The target is a lysozyme inhibitor LprI-like N-terminal domain-containing protein from Flavobacteriaceae.

Target sequence: MKSYLSLTLFLLIFSFSFGQRKLTESELINIQTQIEKDAVKLKDSLNSNKDEFTTEYEIEIKIDLYKVNELRKRKIEIDWSTAGMSNAVYQEEKGYDKLLNKYYSILKNKLSTEDRKALTESQRNWIKFRDSERKLSSIISYDQYSGGGTIQSNIRAGKFCEITEQRLIEIIGYINRIVE

Starting minibinder: MSEEAMEIMKLILELMELAKAAFKKFMKRILRKLREAAKKGGPEDRKKVEKIAKKVKKIAKQMLGFMENMPIRFQFFFRFFERFFRFIFFFFRR

Computed backbone of the complex, before any changes:
């Protein structure tokens, strides 16, 4: 009886230690705080190398992308379960979507009222493309096509993120092509 | 993705930054020499040179914009591979 109790308690303690892979609210706040501190250091470094050729948004773009990328990386370092990694990548996609809206607005403001019509139409068509690609990617994840498995949750999240990030990069590319 | 592959990708990004910095340095030197040469001329020569210098700076900014897009697109592919290899690595490690 006594030896079974000790073994059971040891196994429960050991099991409890291995079960703590979920990201707590406190851990998330700490990660976000550390990223903001690190982003300030990066921004200061980039500003110290600034010159007459540094474009208006060059540094801001680098900082914005740094923060989104670092958040996903640091979350996965703590919670690398299938669900944890998918959550981190879906949050990464939301981060790039926010940046896409920001830089789309910046690009739009750099164009004449007439020329904005082309940008607006391009973005509407991209949204239709995004939604149809998300649907197709989800279909490809079905067992009959992919062979299934829990990794399909991660692959799907990665594809959703890739679609949004690719559009953000194209919009940033247009901004970088514009000369004052 | 192995540590060696990560180091190679970082080196490629560093080379792109070095190329951009070298181009900036070269363009600054050209602009400086152009304006120094104009100081030997009269007011109309200085005016013509300043117009040319503005054109040169505009062209340089166009090329720097193109050069800036290249590492941004490379980093996009780098993040794709980083995500993918993280999925694979942790899937088998659990």
């Amino acid at each position: 009886m006594k030896s079974y109790l000790s073994l059971t308690l040891f196994l429960l303690i050991f099991s409890f230690s291995f079960g703590q892979r979920k990201l707590t609210e406190s851990e998330l706040i700490n990660i976000q705080t550390q990223i903001e501190k690190d982003a300030v250091k990066l921004k200061d470094s980039l500003n110290s190398n600034k010159d007459e050729f540094t474009t208006e948004y060059e540094i801001e773009i680098k900082i914005d992308l740094y923060k989104v990328n670092e958040l996903r990386k640091r979350k996965i370092e703590i919670d690398w379960s299938t669900a944890g990694m998918s959550n981190a990548v879906y949050q990464e996609e939301k981060g790039y979507d926010k940046l896409l809206n920001k830089y789309y607005s910046i690009l739009k403001n750099k164009l004449s009222t007439e020329d904005r019509k082309a940008l607006t139409e391009s973005q509407r068509n991209w949204i239709k493309f995004r939604d149809s690609e998300r649907k197709l990617s989800s279909i490809i994840s079905y067992d009959q096509y992919s062979g299934g498995g829990t990794i399909q949750s991660n692959i799907r999240a990665g594809k959703f993120c890739e679609i949004t990030e690719q559009r953000l990069i194209e919009i940033i590319g247009y901004i970088n092509r514009i000369v004052e | 993705m192995s540590e060696e592959a990560m180091e190679i990708m970082k080196l490629i990004l560093e080379l792109m930054e070095l190329a951009k910095a070298a181009f900036k340095k070269f363009m600054k030197r050209i602009l400086r020499k152009l304006r120094e040469a104009a100081k030997k001329g009269g007011p109309e020569d200085r005016k013509k040179v300043e117009k040319i210098a503005k054109k040169v700076k505009k062209i340089a900014k166009q090329m720097l914009g193109f050069m800036e897009n290249m590492p941004i697109r490379f980093q996009f592919f780098f993040r794709f591979f980083e995500r993918f290899f993280r999925f694979i690595f942790f899937f088998f490690r659990r």

All structures and binding outcomes here are computational predictions, not measurements.

Step 1. Should we worry that K20L/F91V/R94K might wreck binding?

Result: Yes, binding is predicted to worsen sharply. In the starting binder, K20 on the first helix forms a salt bridge with target E58, F91 on the second helix rests against target I151, and the terminal R94 grazes target W80. Leucine cannot keep the salt bridge, and valine has less reach than phenylalanine. Either loss could matter, but the variant cannot be placed reliably on the target, so the cause is uncertain. The starting design remains the parent sequence, on which the next edits are made.

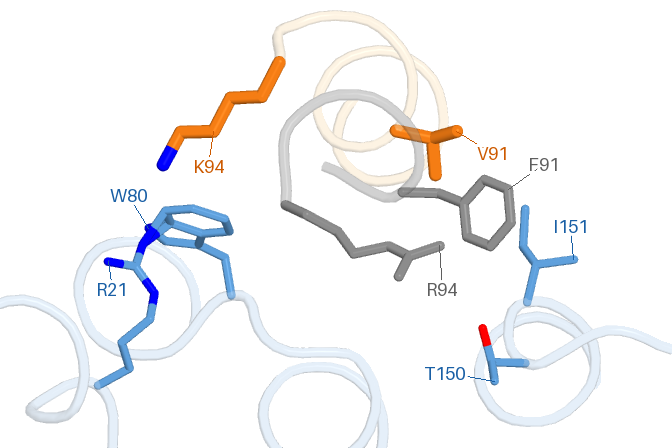
R94K and F91V laid onto the parent's pose near target W80, T150 and I151, with old side chains gray, new ones orange and target residues blue. Throughout, dashed lines are the polar contacts of just the one model drawn; the text counts only contacts that most of the models share.

Step 2. Is N69Q/R73Q/R83Q expected to raise or lower affinity?

Result: It is expected to lower affinity greatly. Binder N69 hydrogen-bonds to target N176 and the backbone of target G173. Binder R73 pairs with target E170, and binder R83 with target E92 and E165. The edits lengthen the first side chain and neutralize the other two, plausibly weakening several polar links at once. No dependable bound structure emerges to confirm this, and the edits are dropped.

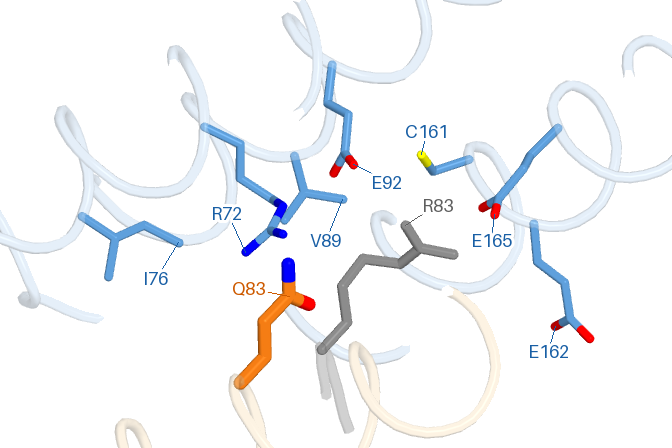
R83Q amid target R72, V89, E92 and E165.

Step 3. Does L31R/N69I/F80Y hurt binding?

Result: Yes, predicted binding is weaker. In the parent sequence, L31 only brushes target E52 and F53, while F80 lies against target E162. Isoleucine at binder position 69 cannot make side-chain hydrogen bonds to target G173 or N176. A second setback involving this asparagine suggests it is useful, although neither step isolates it and this variant's placement is uncertain. The parent sequence stays.

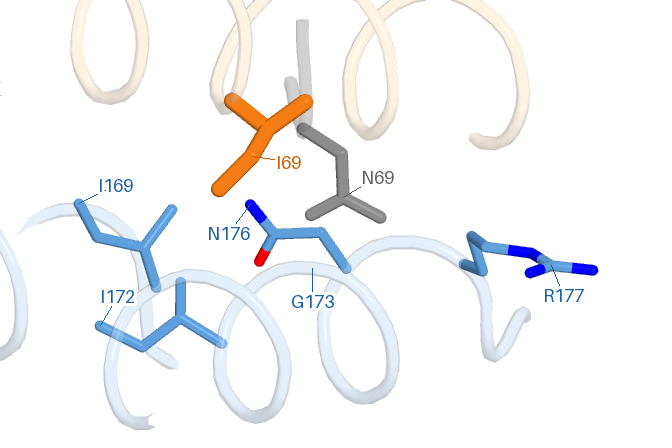
N69I beside target I169, G173 and N176.

Step 4. Is there reason to fear that K58E/E82Q will spoil binding?

Result: Yes, binding is predicted to be far worse. Binder K58 leans on target V179, and binder E82 forms a salt bridge with target R72 while touching target K73. One edit reverses a charge, and the other removes an acid facing two basic residues. The lost bridge is a reasonable suspect, but there is no trustworthy complex to inspect and the two effects cannot be separated. Neither edit is kept.

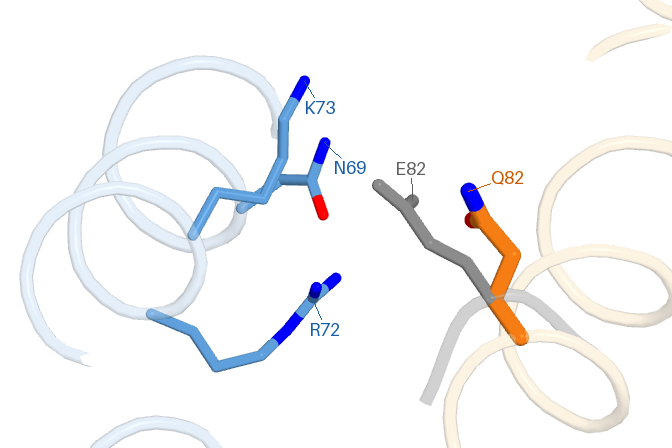
E82Q near target N69, R72 and K73.

Step 5. Should K61R enhance affinity or reduce it?

Result: It is expected to reduce affinity substantially. Binder K61 makes only glancing contact with target E52, F53 and V179. Arginine keeps the charge and adds a broader tip, yet the variant has no convincing modelled position on the target. The contacts do not explain so large an effect. Lysine is retained.

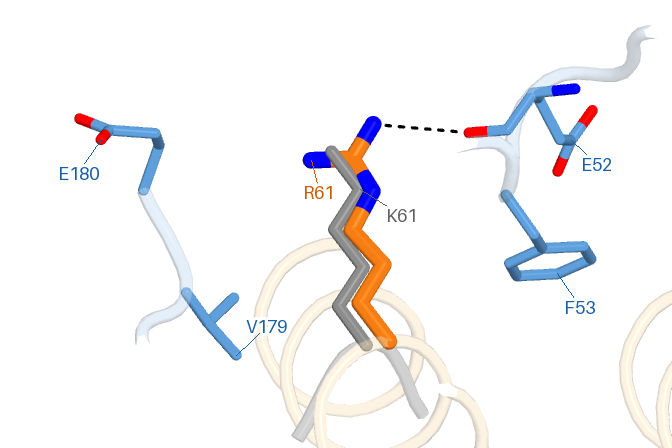
K61R near target E52, F53, V179 and E180.

Step 6. Does F90Y harm binding?

Result: No, it is predicted to help. Tyrosine sits against the same hydrophobic target residues as phenylalanine, namely I76, W80 and M85, and binder R94 gains a hydrogen bond to target T82. The ring preserves the packing, and the added hydroxyl may favor a slightly different seating of the helix end, though that is an inference. F90Y enters the parent sequence.

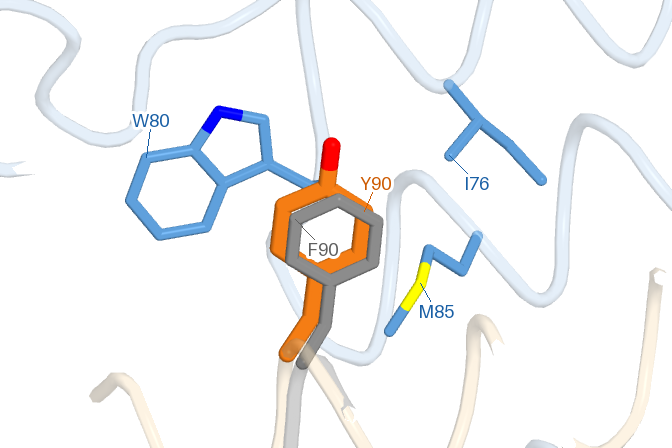
F90Y with target I76, W80 and M85.

Step 7. Should we be concerned that R93A might undermine binding?

Result: No, predicted binding stays about the same. Binder R93 only skims target F16, and alanine makes no consistent contact. The long, charged side chain apparently contributes little here. With nothing gained, the parent sequence keeps its arginine.

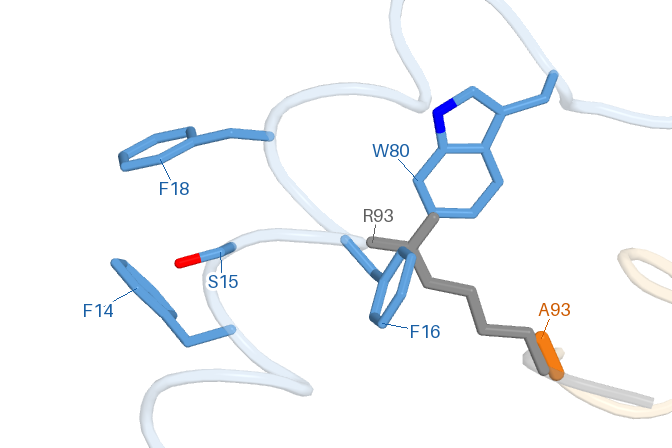
R93A near target F14, F16, F18 and W80.

Step 8. Is K28R/R79Q expected to strengthen or weaken binding?

Result: It is expected to weaken binding severely. Arginine at binder position 28 keeps the salt bridge to target D51 and adds one to target E52. Glutamine at position 79 still touches target N69 and hydrogen-bonds to target Y96, but gives up the salt bridge to target E165. Elsewhere, binder K20 loses its bridge to target E58. These lost charge pairs may outweigh the new one, though neither edit is tested alone. Both are discarded.

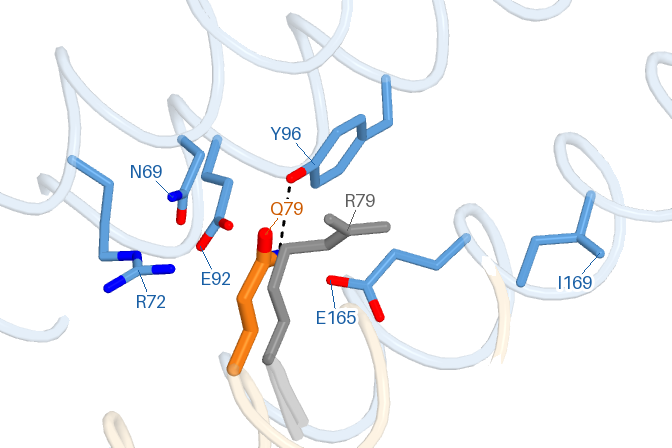
R79Q among target N69, R72, Y96 and E165.

Step 9. Need we worry about K24G/E82D/R94Q disrupting binding?

Result: No, the prediction is essentially unchanged. Glycine at binder position 24 forfeits the salt bridge to target D51 and most of the contact with target F53. Binder D82 no longer rests on target K73 but still pairs with target R72. Binder Q94 keeps the hydrogen bonds to target T82 and the backbone of target W80. Those two replacements seem to preserve the useful chemistry, and the K24 bridge may be dispensable. The parent sequence is left as it is.

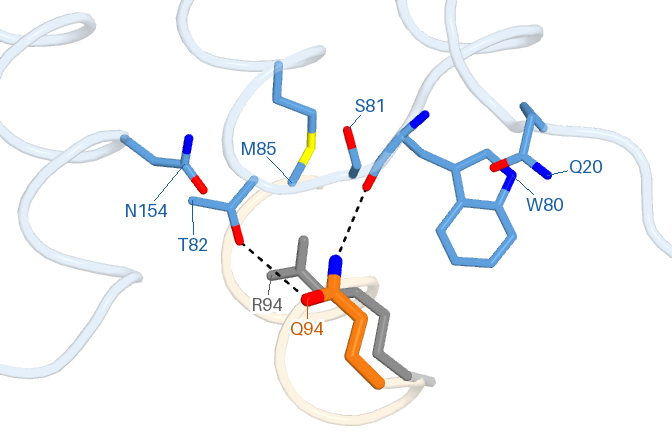
R94Q beside target W80, S81 and T82.

Step 10. Would K20Y/E82Y/Y90H be affinity-enhancing or affinity-reducing?

Result: It is predicted to be strongly reducing. Uncharged tyrosines replace the binder's salt-bridge partners for target E58 and R72, while histidine offers a smaller, more polar ring to target I76, W80 and M85. Any of these could contribute, and the variant's binding arrangement is too uncertain to say which. None is carried forward.

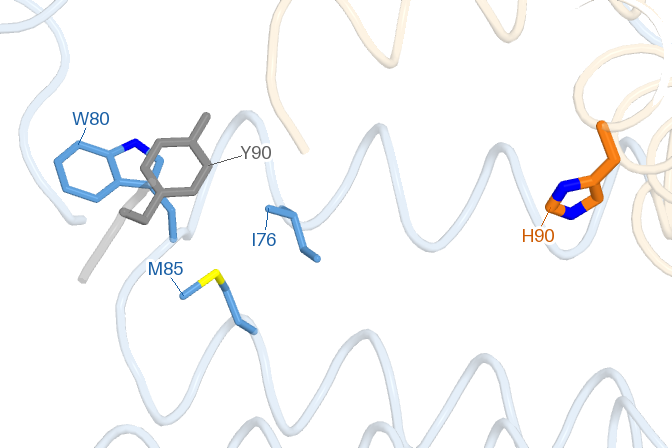
Y90H laid onto the parent's pose, with target I76, W80 and M85.

Step 11. Does E68I/F80K impair binding?

Result: No, modelled binding improves. Binder E68 sits against target E58, putting two negative charges close together, and isoleucine keeps the contact without the charge. Binder K80 lies against target E162 as phenylalanine does, but brings a complementary charge. Both edits plausibly suit these acidic surroundings better, although their shares are unknown. The gain comes despite binder K58 losing contact with target V179. Both edits join the parent sequence.

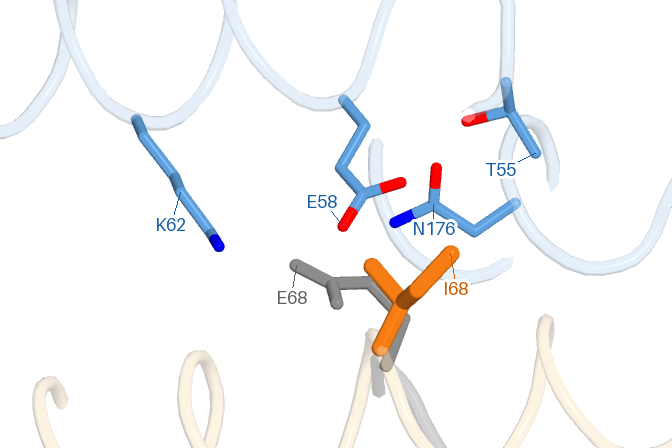
E68I near target T55, E58 and K62.

Step 12. Should we worry that I72N might damage binding?

Result: Yes, binding is predicted to worsen. Asparagine still touches target I169, but a polar amide is probably a poorer partner than isoleucine for that hydrocarbon side chain. Nearby, binder N69 loses its hydrogen bonds to target G173 and N176, suggesting that I72 helps seat this stretch of helix. A new contact between binder I68 and target T55 does not make up the difference, and the edit is rejected.

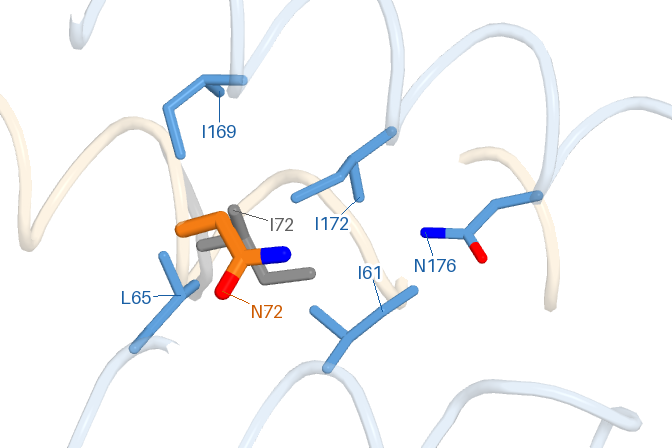
I72N among target I61, L65, I169 and I172.

Step 13. Is A60I/R79E/E82W expected to increase or decrease affinity?

Result: A large decrease is expected. Binder position 60 still meets target F53. Reversing the charge at position 79 trades the salt bridge to target E165 and the hydrogen bond to target Y96 for a bridge to target R72. Tryptophan at position 82 loses that position's bridge to R72 and finds no stable partner. Binder K80 picks up target E165, but binder K24 and M27 come away from target F53. Together with step 8, this hints that R79 is hard to replace. The parent sequence stands.

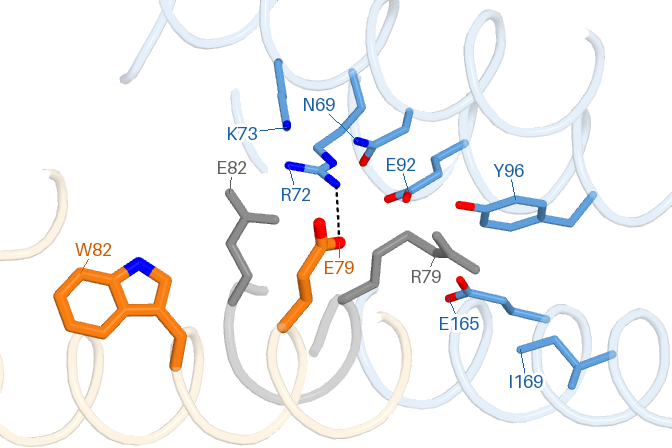
R79E and E82W near target R72, K73, Y96 and E165.

Step 14. Does K28S/P71Q/R73W hurt binding?

Result: No, it is predicted to help. Binder W73 exchanges a salt bridge with target E170 for broad packing across target Q166, I169 and E170. Binder S28 loses the bridge to target D51 and scarcely reaches target F53, but binder L31 now settles against that ring. Position 71 has no lasting target contact before or after, though removing a proline may steady the second helix. No single edit can be credited, and all three pass into the parent sequence.

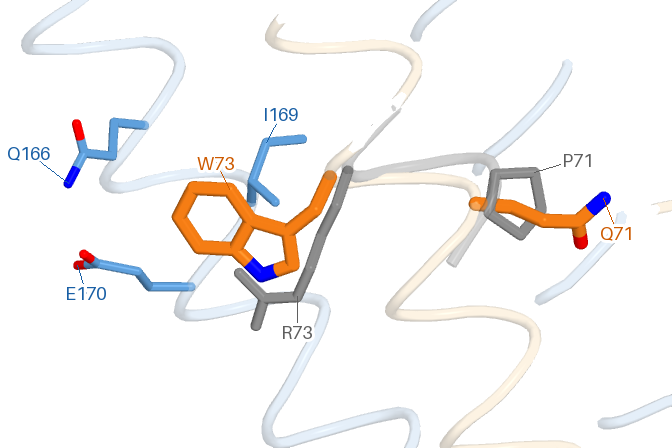
R73W and P71Q with target Q166, I169 and E170.

Step 15. Is there cause to fear that A60G/F84H/Y90E will wreck binding?

Result: No, predicted binding is about the same. Binder G60 loses contact with target F53, and binder H84 just reaches target E162 from a previously idle position. Binder E90 still lies against target W80 and M85 but leaves target I76, which binder R86 now covers. That compensation may explain why losing the ring is tolerated in this combination. The edits are not adopted.

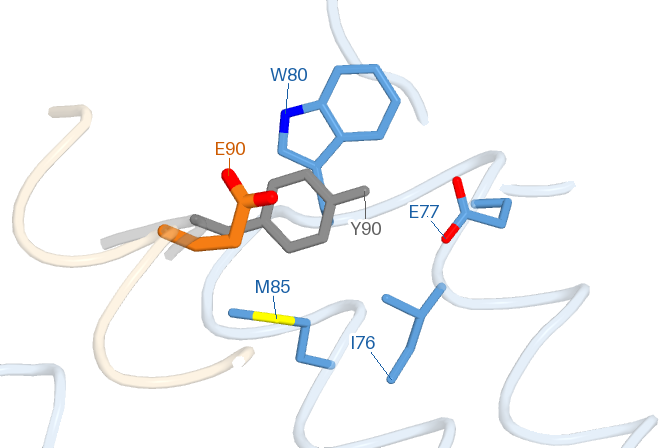
Y90E beside target I76, E77, W80 and M85.

The best design comes from step 14. It carries K28S/E68I/P71Q/R73W/F80K/F90Y and is predicted to bind far better than the start, with a confidently modelled interface.

Final sequence: MSEEAMEIMKLILELMELAKAAFKKFMSRILRKLREAAKKGGPEDRKKVEKIAKKVKKIAKQMLGFMINMQIWFQFFFRKFERFFRFIFYFFRR

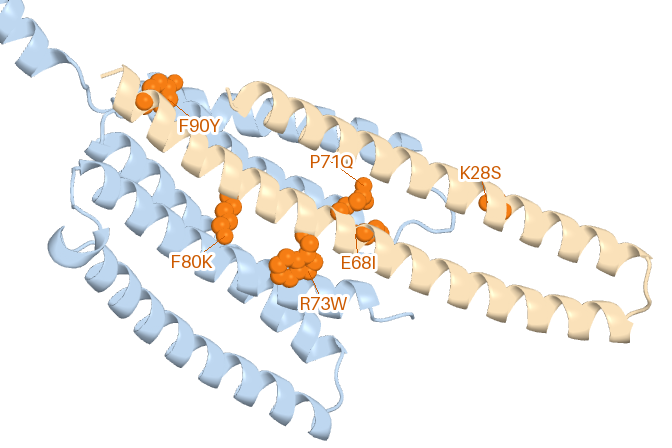
The final complex, with the target pale blue, the binder pale orange and side chains that differ from the start as orange spheres.

Against this target, the predictions favor a long second helix that combines hydrophobic packing with matched charges. Binder I72, W73 and F76 cover the surface around target I169, with isoleucine preferred to asparagine at 72. Binder F87 and Y90 pack around target M85, and binder F91 meets target I151. Tyrosine improves on phenylalanine at 90, though a ring there is not always required. Binder M27, L31, A60 and L64 give target F53 nonpolar neighbors from both helices.

The polar preferences rest mostly on combined edits and are less certain. The favored designs have positive side chains at binder positions 79, 80 and 83, facing target E165, E162 and E92, and an acid at 82, near target R72. They keep binder K20 opposite target E58, an uncharged residue at 68, asparagine at 69 and a hydrogen-bonding side chain at 94. The predictions argue against stripping or reversing those matched charges, placing an acid beside target E58, or replacing binder K61 with arginine, however conservative that edit looks.